The starting design was a 79-residue minibinder lying against a pyridoxamine 5'-phosphate oxidase family protein from Turicibacter. All structures and changes in binding described here came from computation, not experiment.

Target sequence: MVPVTYRYLTCNEIHNLLDNASYCLLGLSYNADDNSSSTRSSSSFTRSSSSSSRSSSSSSGSRDVDPQDNQPYVVPMCYCYTESDGEYTFTLYTYNEGMKWEFLESNPKICLEFNWRNPDGVKSVIAMGRAEIHHSDTCVRTGKKLKRIVLRTRNVTGRKYYNLNNLR

Starting design: GGGKQLVKLGFDVEDDPSVPFIRVNTKTTTPEGKEKRVSVMILPTDENRKPLRHYELLVPADPDDKIEVSYKYIYMPPQ

This is the structural model for those sequences.
């Protein structure tokens, strides 16, 4: 077995990867240690999303055993980006549906992963930071509304992995 | 030059009834060889869901800069 080796990507390699990739993976986590103010929406939000998933299953009802506590979630997203002086702004476009919104309301910290595969290896870029949700009235032809998830961050790292035995 | 101007770039895309997103990549290269890259997402319909086929971008560039534009259809991934 040959060990996996890697090196860091240059800024140009990061940009080339971002220009060529079609999608990224959006990593989300649920904030079990929520310090939100005790508003009706925060209590309703937590119980509503949890009771929605548990009301039919009759879970044990214990919050310390909730299967979704700290359970990460990953969803593919289309994107664009800009970069200025090492600060990236990623804009993700998505529909106003799905589990991602429950996670984002609980925890705005996100991770984006971009990858590109070619014959000599795999390149990967990871960006991390806090998401902002921008409401958009833009609709595609299907009549669905789009929202924007925006990440502005300097925490962007690229790596190239190559190991011919692992690329069968 | 030190000042950047806004250069209007117009282009046509084929109308695709599957309504993909269009990501437009721009690369501006100065005569000295410095590169700047910006990508933007174009929705192929306006806010009233009418198809658009002609797009215009404003790109900050000096007169002697080389501007390259390309685009890629981006389909919404399964959710």
């Amino acid at each position: 077995m040959v060990p996996v080796t890697y090196r860091y990507l240059t800024c140009n390699e990061i940009h080339n990867l971002l220009d060529n990739a079609s999608y990224c993976l959006l990593g989300l986590s649920y904030n079990a240690d929520d310090n939100s103010s005790s508003t009706r929406s925060s209590s309703s939000f937590t119980r509503s999303s949890s009771s929605s998933s548990r009301s039919s299953s009759s879970s044990s009802g214990s919050r310390d055993v909730d299967p979704q506590d700290n359970q990460p979630y990953v969803v593919p997203m289309c994107y664009c980006y800009t970069e200025s002086d090492g600060e990236y702004t990623f804009t993700l476009y998505t529909y106003n549906e799905g589990m991602k919104w429950e996670f984002l309301e609980s925890n705005p910290k996100i991770c984006l992963e971009f990858n590109w595969r070619n014959p000599d290896g795999v390149k990967s870029v990871i960006a991390m930071g806090r998401a902002e949700i921008h409401h958009s009235d833009t609709c595609v032809r299907t009549g669905k509304k789009l929202k924007r998830i925006v990440l502005r961050t300097r925490n962007v790292t690229g790596r190239k992995y190559y190991n011919l035995n692992n690329l069968r | 030059g030190g000042g950047k101007q806004l250069v209007k770039l117009g282009f046509d895309v084929e109308d695709d009834p599957s309504v993909p997103f269009i990501r437009v990549n721009t690369k501006t290269t100065t005569p000295e060889g410095k590169e700047k890259r910006v990508s933007v997402m174009i929705l192929p319909t306006d806010e009233n869901r009418k198809p658009l086929r002609h797009y215009e971008l404003l790109v900050p560039a000096d007169p002697d800069d080389k501007i390259e534009v390309s685009y890629k259809y981006i389909y919404m991934p399964p959710q």

The binder's third strand paired with a target strand through backbone hydrogen bonds between binder Ser39 and target Tyr81. Nearby, binder Phe21 and Met41 lay against the target's Cys78–Cys80 stretch and Tyr93, while binder Arg23 hydrogen-bonded to the backbone of target Leu18, Asp19, Ala21 and Tyr79. Binder loops reached target Arg141 and the region around target Pro76. Each mutant was made from the best design so far, the template, and compared with it.

## Mutant 1

D15L+P20W produced a large predicted gain. Binder Asp15 gave up its salt bridge to target Arg141, and leucine found no lasting contact. On the second strand, however, Trp20 packed against target Arg141 and Thr142, where proline had made no steady contact. A broad indole ring suits arginine's long, flat-ended side chain, which may explain the gain, although neither substitution was tested alone. This mutant became the template.

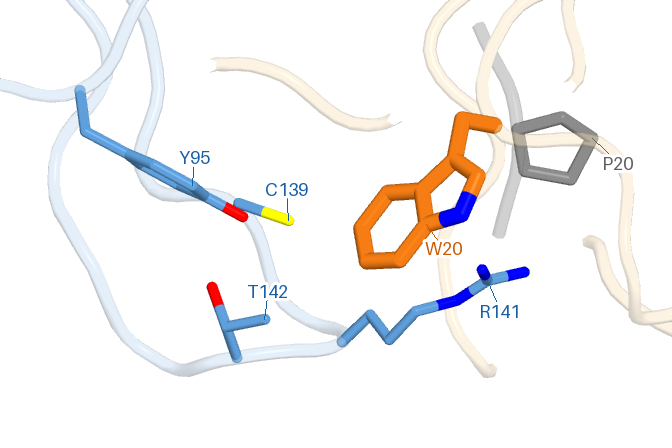
P20W near target Arg141 and Thr142, with the old side chain gray, the new one orange and target residues blue. In every panel, a dashed line is a polar contact in that particular model; only those that persist from model to model count as bonds in the text.

## Mutant 2

With R23M+M76F, computed binding fell sharply. Binder Met23 still touched target Tyr79 but could not reproduce arginine's backbone hydrogen bonds. In the binder's final loop, Phe76 kept the same partners as methionine, making position 23 the likelier cause. The template was retained.

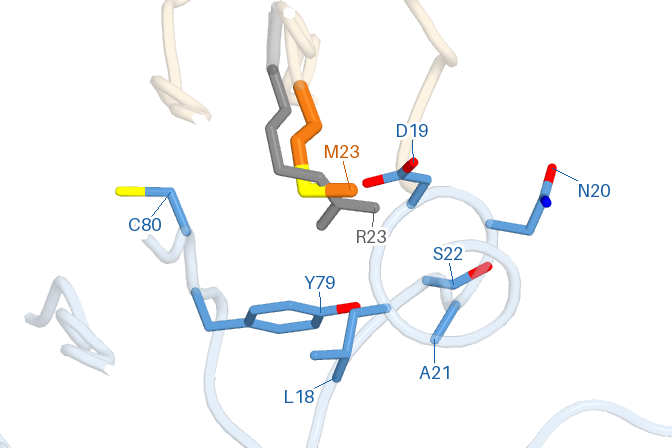
R23M with target Leu18, Asp19, Ala21 and Tyr79.

## Mutant 3

R23S+V40T brought a large predicted loss. The binder could no longer be placed reliably. Serine is probably too short to reach the backbone groups that binder Arg23 had bridged, whereas binder Val40 had only grazed target Cys80.

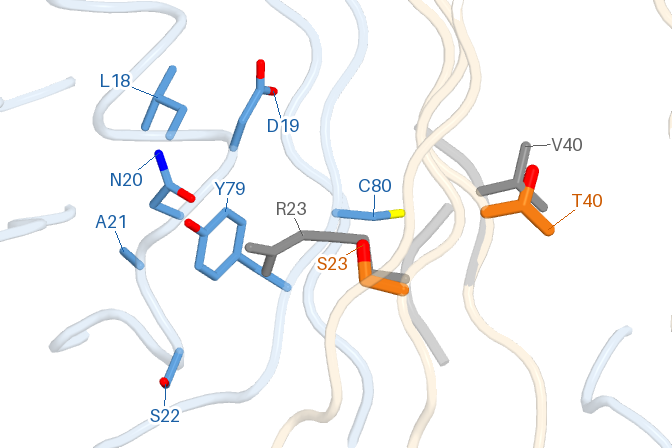
R23S and V40T with target Leu18, Asp19, Ala21, Tyr79 and Cys80.

## Mutant 4

Computed binding dropped steeply with R37Q+I74V. In the template, third-strand Arg37 hydrogen-bonded to target His15, packed on His15 and Tyr81, and paired its backbone with target Glu83. Binder Ile74, on the fifth strand, rested on target Ser22. Both replacements were shorter and may have loosened these contacts, but the mutant had no dependable pose to inspect.

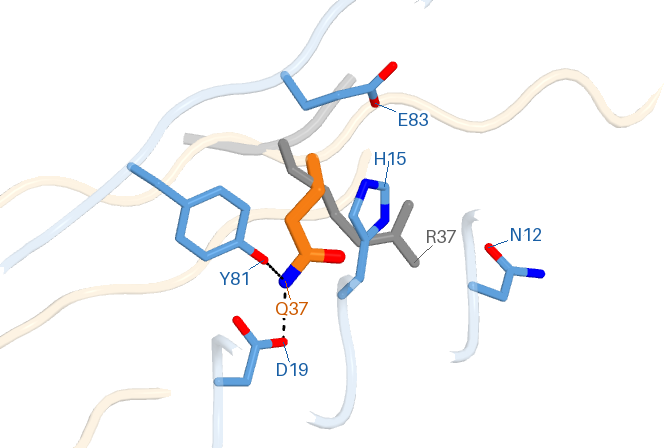
R37Q with target His15, Tyr81 and Glu83.

## Mutant 5

R49K+Q79L left computed binding about level. Binder Arg49 had sat near the like charge of target Arg141, and lysine made no stable contact. At the binder's C-terminus, Leu79 kept the packing on target Pro76 but lost hydrogen bonds to target Thr94, Tyr95 and Lys100. The pose shifted, and new packing on target Asp19, Cys80 and Tyr81 may have compensated. Neither substitution was kept.

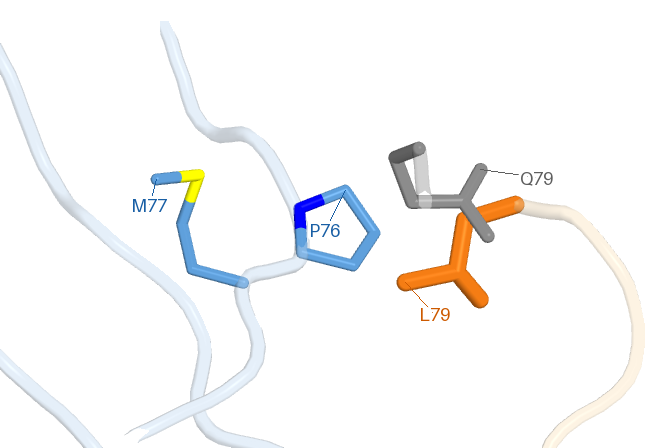
Q79L near target Pro76 and Met77, with the old binder laid onto the new pose.

## Mutant 6

V19I+L43I made no appreciable predicted difference. Binder Ile19 lost valine's backbone hydrogen bond to target Arg141, and binder Ile43 packed on target Thr138, where leucine had only brushed target Leu146. Binder Trp20 traded target Arg141 and Thr142 for Cys78 and Tyr95. These conservative swaps seem to have rearranged the packing without improving it, and the template stood.

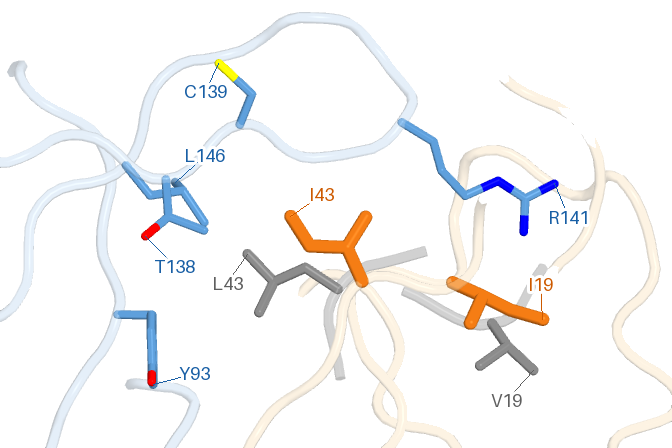
L43I and V19I with target Thr138, Arg141 and Leu146.

## Mutant 7

A predicted loss followed R49V+I74T. Binder Val49 removed the like-charge pairing with target Arg141 but formed no contact of its own. The smaller, more polar Thr74 only skimmed target Ser22 and Cys78, so weaker packing there is a plausible cause.

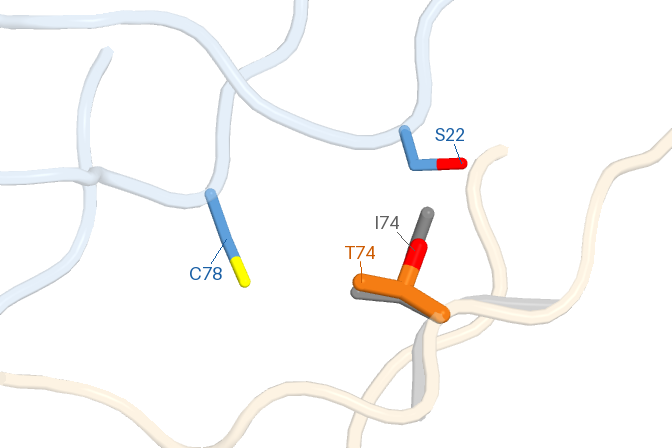
I74T with target Ser22 and Cys78.

## Mutant 8

R49S+I74Y sent computed binding far down. Binder Ser49 had no steady partner, but Tyr74 hydrogen-bonded to the backbone of target Ser22 and Tyr79 and packed on Ser22, Tyr23 and Cys78. Neighboring binder Met76 lost target Met77 and Cys78, perhaps through crowding. The contacts do not readily explain so large a loss.

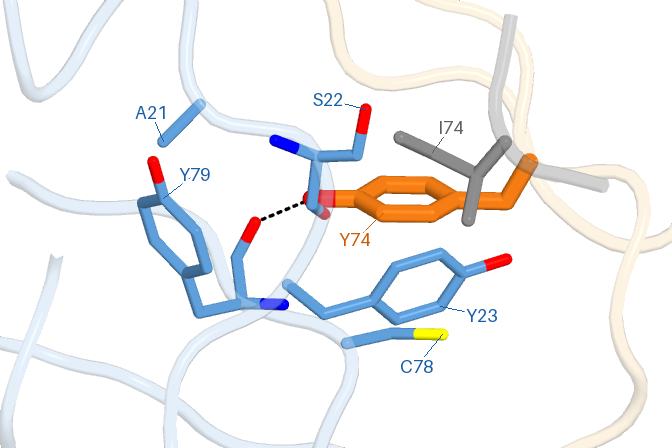
I74Y with target Ser22, Tyr23, Cys78 and Tyr79.

## Mutant 9

For R23E+R37K, the predicted loss was large. No reliable pose emerged. Binder Glu23 put a negative charge where arginine had donated hydrogen bonds to backbone carbonyl oxygens, which would probably repel it. Binder Lys37 preserved the positive charge, though not the flat guanidinium group, near target His15.

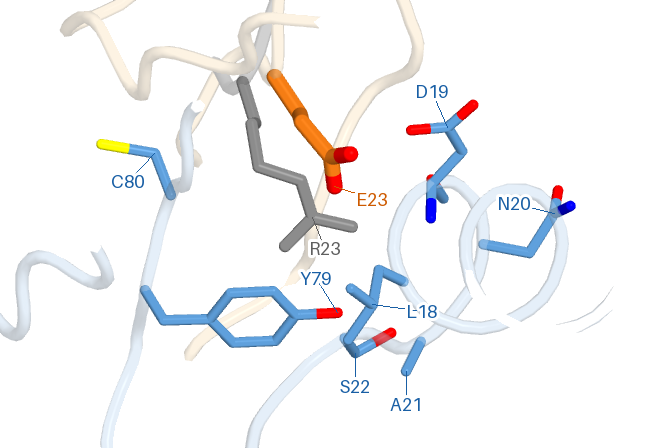
R23E with target Leu18, Asp19, Ala21 and Tyr79, the variant laid onto the earlier design's pose.

## Mutant 10

R23L+P78E lowered computed binding greatly. The binder's position became uncertain. Leucine's side chain cannot donate the hydrogen bonds of binder Arg23, and Glu78 put a charge where binder proline had packed on target Tyr95 and Leu146. Either could have contributed.

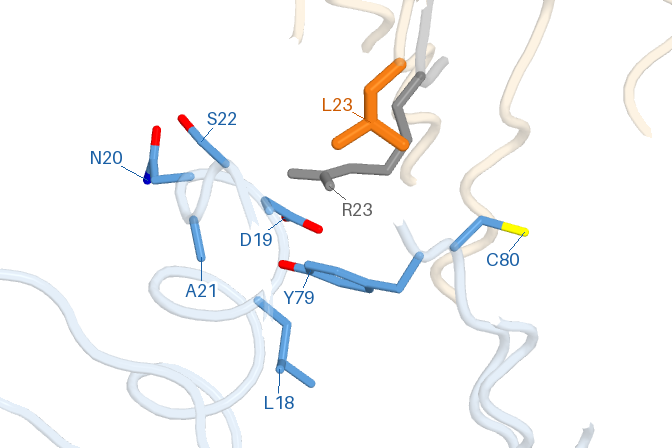
R23L with target Leu18, Asp19, Ala21 and Tyr79.

## Mutant 11

A large predicted loss came with R23Y+R37W. Again, there was no trustworthy pose. The aromatic rings offered bulk, but each has just one hydrogen-bond donor and little flexibility. They probably could not follow the binder's arginines to the target backbone around Asp19 or to target His15.

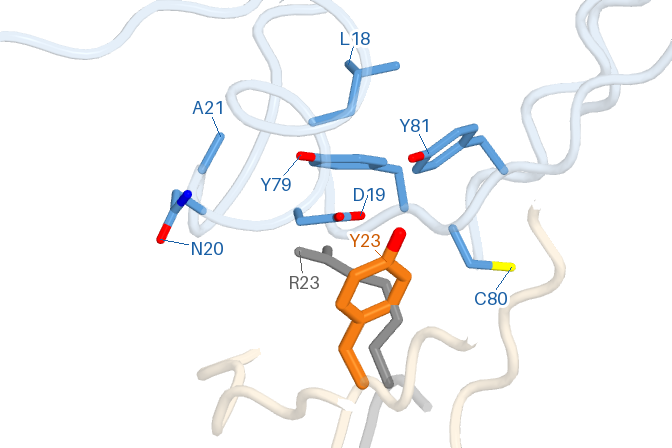
R23Y with target Leu18, Asp19, Ala21, Tyr79 and Tyr81.

## Mutant 12

Computed binding held roughly steady with S39Q+Q79N. Binder Gln39 preserved the strand pairing with target Tyr81, which depends on backbone atoms, and added packing on target Cys80 and Tyr81. Binder Asn79 still hydrogen-bonded to target Thr94 and Lys100. Contacts with target Arg141 were lost elsewhere, possibly offsetting the additions, and the template was unchanged.

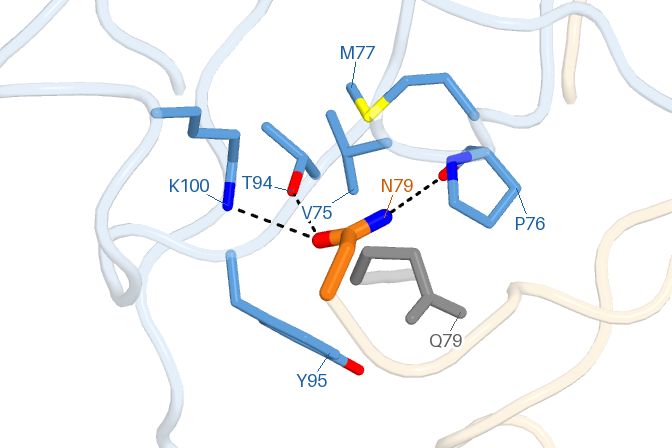
Q79N with target Val75, Pro76, Thr94 and Lys100.

## Mutant 13

R37E+L43E caused a steep predicted loss. The binder lacked a credible pose. Its Glu37 reversed the charge near target Asp19 and Glu83, inviting repulsion, while its Glu43 brought a carboxylate close to hydrophobic target Leu146. Their separate effects are unknown.

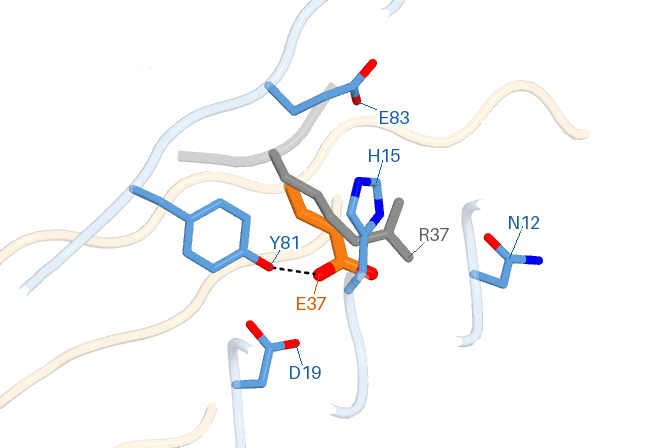
R37E with target His15, Asp19, Tyr81 and Glu83.

## Mutant 14

Computed binding went up with K8E+P44V. Position 8, on the binder's first strand, had no steady target contact before or after. In the loop following the third strand, Val44 gained a backbone hydrogen bond to target Arg141. Replacing proline frees a backbone NH and relaxes the loop's geometry, either of which might permit that bond, though a contribution from Glu8 cannot be excluded. Both substitutions entered the template.

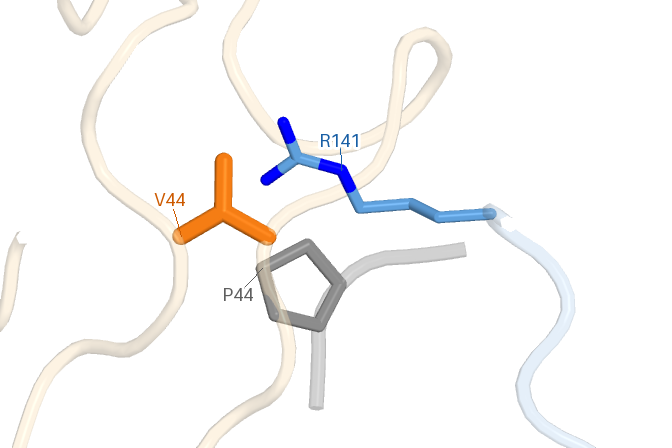
P44V with target Arg141.

## Mutant 15

R23L+V38Q resulted in a large predicted loss. The complex could not be modelled with confidence. Leucine again removed binder Arg23's hydrogen-bonding group, and polar glutamine replaced the binder valine that had packed on target Thr82. Every replacement of Arg23 had fared badly whatever accompanied it, pointing to that position.

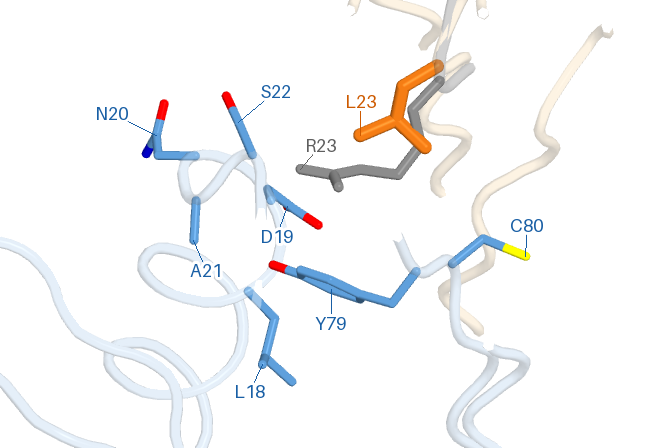
R23L with target Leu18, Asp19, Ala21 and Tyr79.

## Mutant 16

V24I+P77E gave a predicted gain. On the binder's second strand, neither valine nor isoleucine at position 24 engaged the target steadily. Binder Pro77 had hardly touched target Cys78, whereas Glu77 packed on and hydrogen-bonded to target Tyr95. Glutamate's reach and its ability to accept a hydrogen bond suit a tyrosine partner, making it the likelier contributor. Both substitutions were kept.

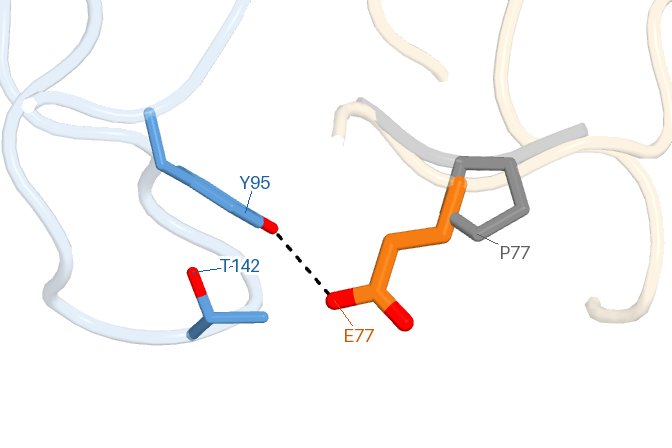
P77E with target Tyr95 and Thr142.

## What the target favors

The best design was mutant 16, carrying K8E+D15L+P20W+V24I+P44V+P77E. It had a confidently modelled interface and a large predicted gain over the start.

Final design: GGGKQLVELGFDVELDPSVWFIRINTKTTTPEGKEKRVSVMILVTDENRKPLRHYELLVPADPDDKIEVSYKYIYMEPQ

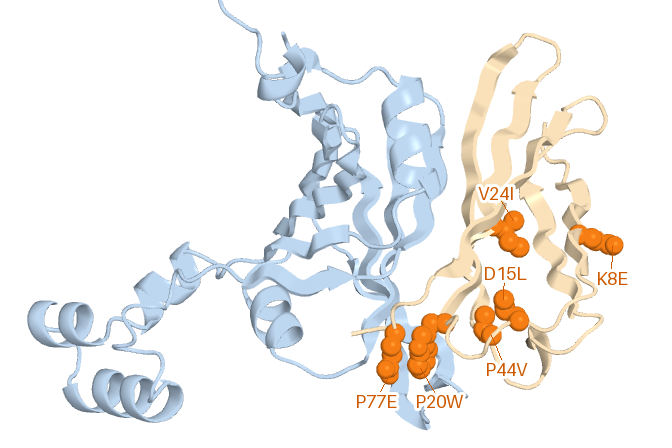
The whole final complex, with the target pale blue, the binder pale orange and side chains that differ from the start as orange spheres.

The predictions favor, above all, arginine at binder position 23, donating hydrogen bonds to the target backbone at Leu18, Asp19, Ala21 and Tyr79. They also favor keeping the strand pairing with target Tyr81 and Glu83, with binder Arg37 against target His15 and nonpolar binder Phe21, Met41 and Ile74 covering the adjacent surface. Predicted gains accompanied a large aromatic at binder position 20 and a non-proline residue at 44, both beside target Arg141, and glutamate at 77 beside target Tyr95.

Binder positions 39 and 79 appeared tolerant. The changes to avoid are replacing binder Arg23 or Arg37, shrinking or enlarging Ile74, and possibly placing acids near target Leu146. Because substitutions always came in pairs, these preferences remain inferences.